# Reading an antibody interface on a transcriptional repressor

An aspartate sits in a loop just past a helix of the target, a transcriptional repressor, placing a negative charge beside a surface rich in leucine. The binder that covers this site is an antibody Fv. All structures and binding outcomes described here are computed, and none is an experimental measurement.

Target sequence: MTDSKGVDAGLLQTRYRLTKQRAAILRALEDGAHLTAEAIHERVRAELPAVSLGTIYRTLDILRAIGLVQVFAHGGAARYEAALDKHHHLVCVACNEIVNVPAPQVAALALAIAQDNRYSGVDATLTVNGRCARCAGLARNGTGGD

Starting design: VH: QVQLQESGPGLVKPSETLSLTCTVSGFISSKYSYHWVRQAPGKGLEWLGVIYLSTYRTYNTPFTSRLTISVDTSKNQFSLKLSSVTAADTAVYYCARGPDQSLDHWGQGTLVTVSS VL: EIVLTQSPDFQSVTPKEKVTITCRASQSVKIKLHWYQQKPDQSPKLLINYAFLLRSGIPSRFSGSGSGTDFTLTINSLEAEDAATYYCQQSESEPWTFGQGTKLEIK

Numbering runs sequentially along each chain and follows no antibody scheme. Binder residues are labelled heavy or light.

That aspartate is target Asp31, and at the start it forms a salt bridge with light Arg55 in CDR-L2. In the same binder loop, light Tyr50 lies against target Leu84 and Asp85, while light Phe52 and Leu53 meet target Leu26. The heavy chain reaches the target stretch from Val99 to Gln105. Each variant is compared with the template, meaning the best design so far.

## CDR-H2 and CDR-L2, on separate patches of the site

Heavy Y52L, in CDR-H2, scores below the template. The tyrosine rests on target Pro102 and Pro104, a familiar pairing of an aromatic face with proline rings. Leucine is shorter and branched, so it may fit them less well, but the variant has no reliable modelled pose against which to check that idea. Tyrosine stays.

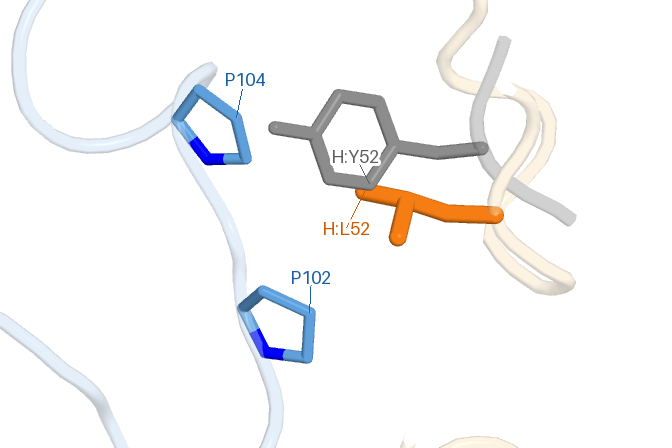
Heavy Y52L beside target Pro102 and Pro104, with the old side chain in gray, the new one in orange and target residues in blue. Only one of the repeated predictions is pictured each time, with dashes for its possible hydrogen bonds; a bond that most other predictions lack is treated as absent in the text.

Light L53M scores about level with the template. Leucine and methionine both lean on target Leu26 in the helix. They are hydrophobic and similar in size, which probably lets either cover this spot, and the edit is not kept.

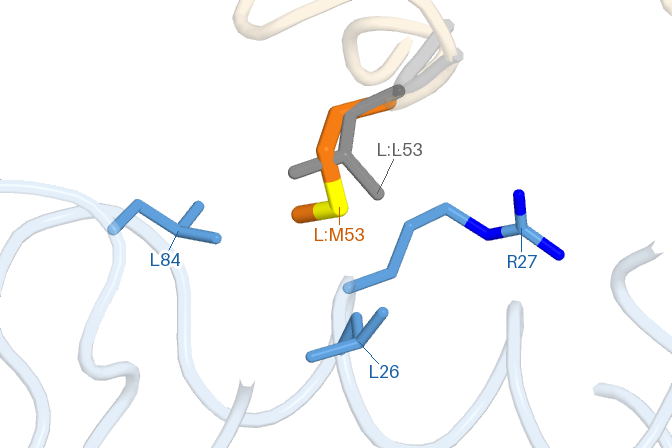
Light L53M with target Leu26, Arg27 and Leu84.

Light R55S is predicted to bind far worse. The arginine pairs its positive charge with target Asp31, whereas serine has neither the charge nor the reach. The variant cannot be placed on the target with confidence, so loss of the salt bridge is a likely cause, though an inferred one. Arginine remains.

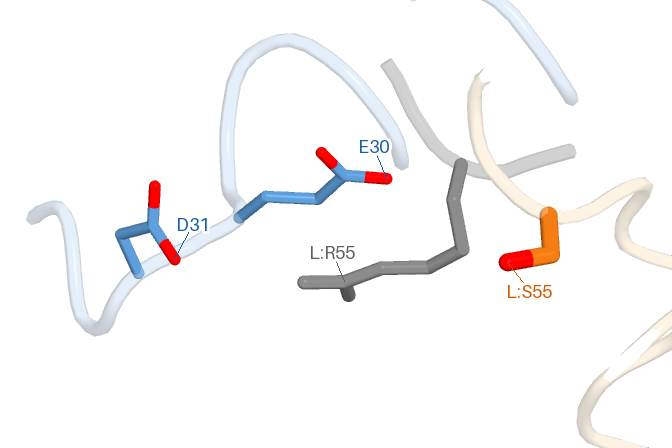
Light R55S near target Glu30 and Asp31.

## CDR-H1 and CDR-L1 at the margins

Heavy S30V scores above the template and is carried forward. The serine only grazes target Leu90, Val101 and Pro102, and the valine is in similarly faint contact with target Leu90, Val99, Asn100 and Val101. A nonpolar side chain may suit these largely hydrophobic strands. The pose also shifts, however, bringing heavy Pro99 against target Asp31 and giving light Arg55 a further salt bridge to target Glu30. The gain could come from those distant contacts.

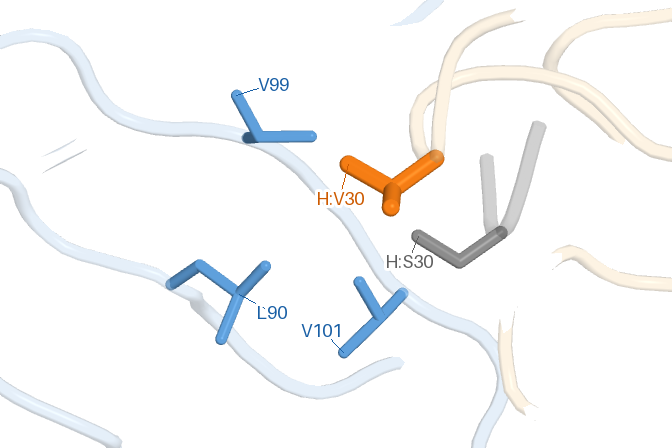
Heavy S30V alongside target Leu90, Val99 and Val101.

With heavy Y32F, predicted binding is essentially unchanged. The edit removes the hydroxyl from the ring, and neither side chain holds a steady contact with the target in this setting, so there seems little to lose or gain. The template keeps its tyrosine.

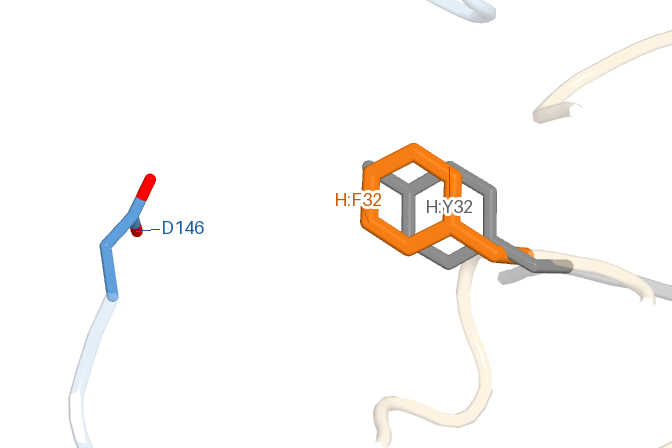
Heavy Y32F shown with target Asp146.

Light I31F, in CDR-L1, is expected to hurt binding. Isoleucine just brushes target Leu84, while the larger phenylalanine settles against target Tyr16 and the pose moves. Making room for the ring may cost more than the aromatic contact returns, a reminder that a new contact need not improve a design. The edit is dropped.

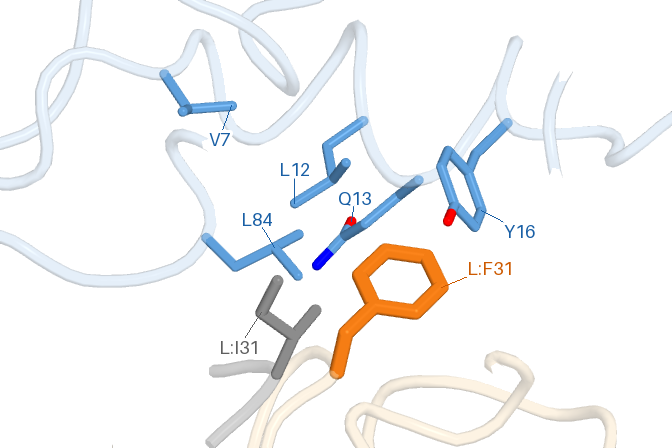
Light I31F among target Val7, Leu12, Gln13, Tyr16 and Leu84.

## CDR-L2 and CDR-H3 at the acidic loops

Light R55N scores far below the template. The arginine now forms salt bridges with both target Glu30 and Asp31, and the asparagine variant yields no dependable pose. Asparagine can donate hydrogen bonds, but it is short and neutral. Taken with the serine result, this suggests that polarity alone cannot stand in for a long, positive side chain, and arginine is retained.

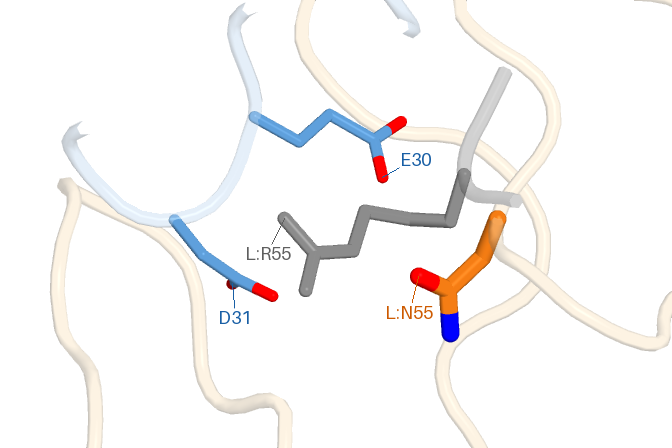
Light R55N near target Glu30 and Asp31.

Light L54T is predicted to bind better, and this variant becomes the template. Leucine makes only glancing contact with target Arg27. With threonine, the position forms a backbone hydrogen bond to that residue, and in the shifted pose light Phe52 meets target Gln13. Since the new bond involves backbone, the smaller, beta-branched side chain may act by letting the loop sit differently against the helix.

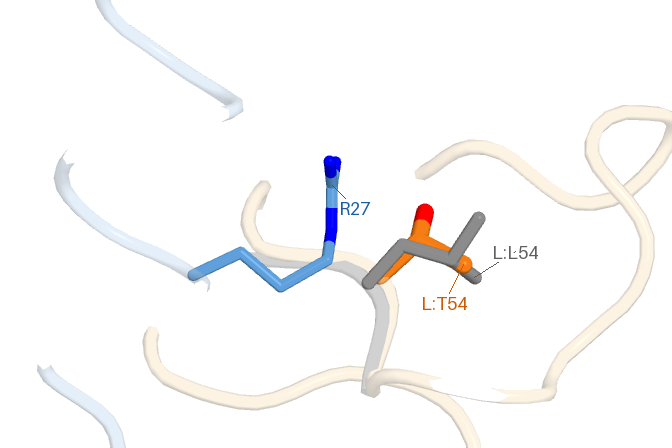
Light L54T next to target Arg27.

For light Y50I, the prediction is much worse binding. Tyrosine lies against target Leu84 and Asp85 and hydrogen bonds to the aspartate, while isoleucine keeps only the Leu84 contact. As the pose rearranges, heavy Phe27 meets target Asp146, and light Lys32 gains packing with target Leu84 and a salt bridge to Asp85. Heavy Asp100 moves away from the like charge of target Asp31, and light Phe52 leaves target Gln13. The favorable changes apparently cannot replace a ring and hydroxyl that serve nonpolar and acidic neighbors together, so tyrosine stays.

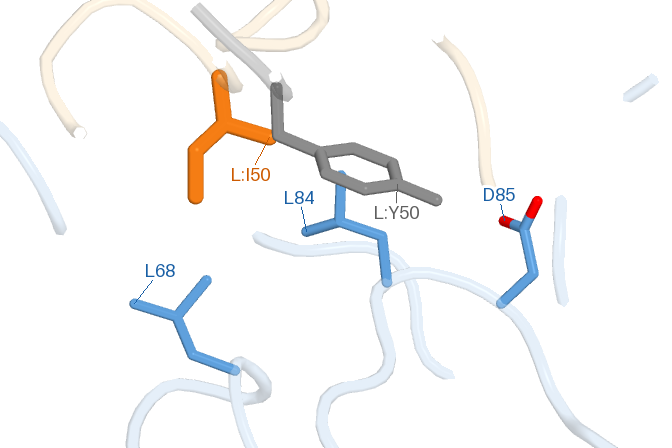
Light Y50I with target Leu68, Leu84 and Asp85.

Heavy D104K, in CDR-H3, is expected to help binding and joins the template. The original aspartate sits close to target Asp31, negative beside negative. Lysine lies against that same residue and forms a salt bridge with it, with some movement of the pose. The simplest reading is that one edit both removes a repulsion and adds an attraction.

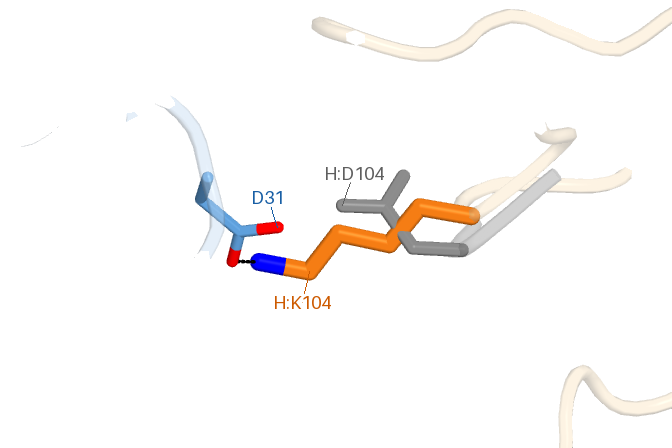
Heavy D104K beside target Asp31.

## The heavy chain along the strands and prolines

Heavy V30S, which restores the starting residue, scores about the same as the template. Valine skims target Leu90, Val99 and Val101, and serine skims Leu90, Val101 and Pro102. These faint contacts do not explain why valine's earlier advantage is no longer seen. Its value may depend on the rest of the design, which now carries light Thr54 and heavy Lys104. Valine stays in place.

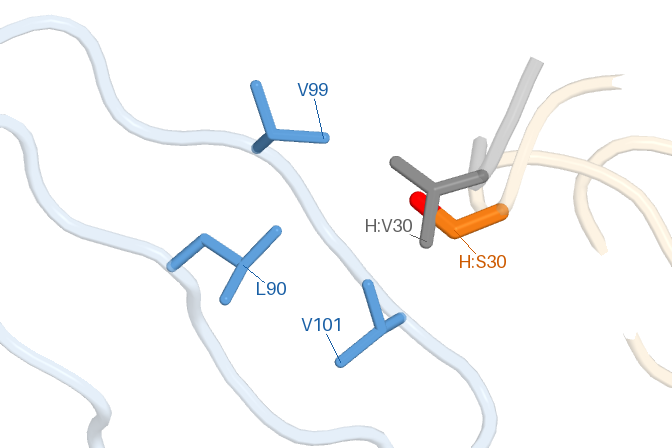
Heavy V30S alongside target Leu90, Val99 and Val101.

Heavy Y56F is expected neither to help nor to hurt. Tyrosine rests on target Pro104, and phenylalanine rests on the adjacent Gln105. The ring finds a partner on this helix either way, so the hydroxyl appears dispensable. The template is unchanged.

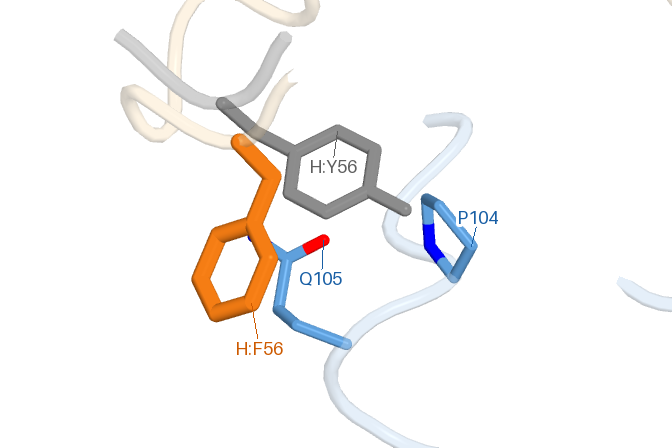
Heavy Y56F with target Pro104 and Gln105.

## The target's N-terminus, prolines and leucine patch

Light K30S, in CDR-L1, scores on a par with the template. The lysine makes only slight contact with target Asp3, and the serine has an equally tenuous contact with target Asp8. A positive charge near an aspartate can look useful, but this one forms no salt bridge, which may be why removing it costs so little. Lysine is kept.

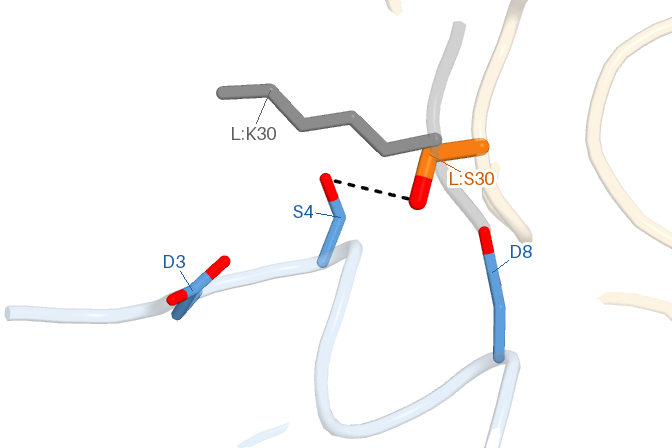
Light K30S near target Asp3, Ser4 and Asp8.

Heavy Y52R is predicted to bind about as well as the template and is not adopted. Where tyrosine covers target Pro102 and Pro104, arginine scarcely reaches Pro102. The pose shifts, and packing is also lost between heavy Tyr56 and target Pro104 and between light Tyr50 and target Asp85. The contacts do not account for the level outcome. It does caution against concluding from the leucine variant that this position must be aromatic.

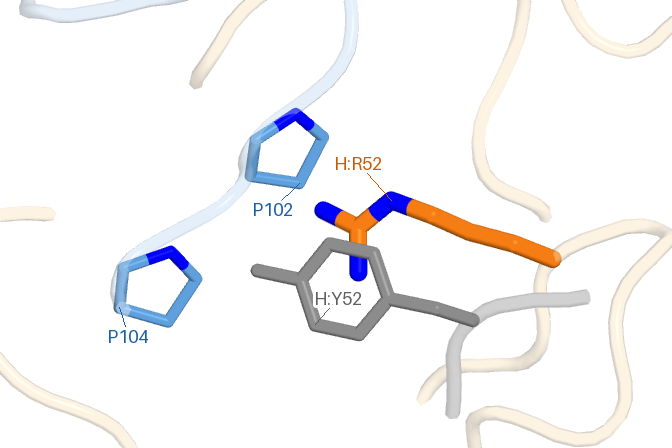
Heavy Y52R beside target Pro102 and Pro104.

Light K30Y leaves predicted binding about where it is. Lysine's faint contact with target Asp3 disappears, and the tyrosine finds no lasting partner on the target. A charged, a small polar and an aromatic side chain all score alike here, which suggests that the position lies at the fringe of the interface. The template again keeps lysine.

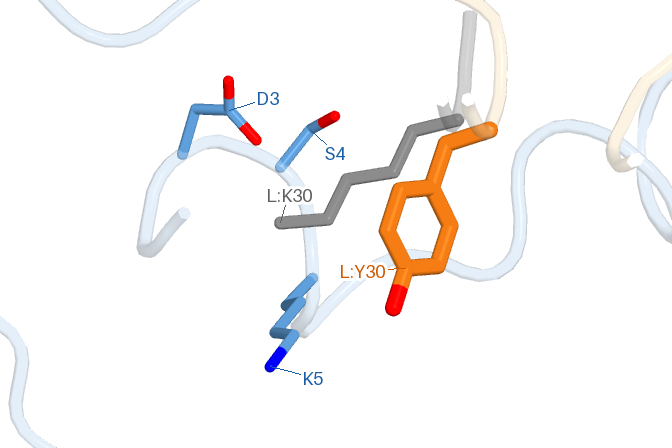
Light K30Y shown with target Asp3, Ser4 and Lys5.

Light F52W, in CDR-L2, scores neither clearly above nor clearly below the template. Phenylalanine sits against target Leu18, while the larger tryptophan spreads across target Leu12, Leu18, Leu26 and Leu68. Either ring is a reasonable chemical match for a cluster of leucines, and the contacts leave open why the wider coverage brings no gain. Phenylalanine remains.

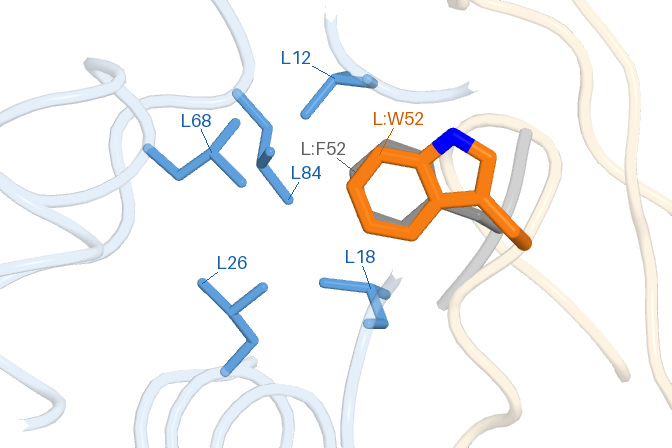
Light F52W among target Leu12, Leu18, Leu26, Leu68 and Leu84.

## The interface as a whole

The best design overall combines heavy S30V/D104K with light L54T. It scores far above the starting design, and its interface is predicted with confidence.

Final design: VH: QVQLQESGPGLVKPSETLSLTCTVSGFISVKYSYHWVRQAPGKGLEWLGVIYLSTYRTYNTPFTSRLTISVDTSKNQFSLKLSSVTAADTAVYYCARGPDQSLKHWGQGTLVTVSS VL: EIVLTQSPDFQSVTPKEKVTITCRASQSVKIKLHWYQQKPDQSPKLLINYAFLTRSGIPSRFSGSGSGTDFTLTINSLEAEDAATYYCQQSESEPWTFGQGTKLEIK

In this model, light Arg55 and heavy Lys104 converge on target Asp31, and the arginine also pairs with target Glu30. Light Thr54 makes its backbone hydrogen bond to target Arg27, while light Ser56 lies against that arginine and hydrogen bonds to target Glu30. Light Tyr50, light Lys32 and heavy Gln101 gather around target Asp85. Elsewhere, heavy Lys31 rests on target Val99, and target Asp146 receives a hydrogen bond from heavy Tyr32 and a salt bridge from heavy Arg97.

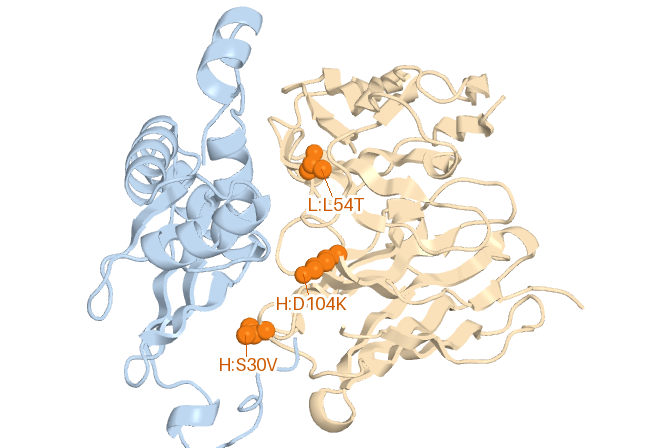
The whole final complex, with the target in pale blue, the binder in pale orange and the side chains changed by heavy S30V/D104K and light L54T as orange spheres.

Above all, the predictions favor long, positive side chains facing the target's acidic loop at Glu30 and Asp31: arginine at light 55 and lysine at heavy 104. They also strongly favor tyrosine at light 50, where it can both cover target Leu84 and hydrogen bond to target Asp85. At light 54 they prefer threonine to leucine, possibly for the way it lets the backbone meet target Arg27.

The nonpolar patches allow more choice. Phenylalanine or tryptophan serves at light 52, leucine or methionine at light 53, and tyrosine or phenylalanine at heavy 56. Tyrosine at heavy 52 covers the target's prolines, although arginine scores about as well. Valine at heavy 30 is favored in one setting and level with serine in another, and light 30 shows no preference among the residues tried.

The predictions weigh most heavily against a short, neutral residue at light 55 and against trading the tyrosine at light 50 for isoleucine. They also disfavor leucine at heavy 52, a bulky phenylalanine at light 31, and a negative charge at heavy 104, next to target Asp31.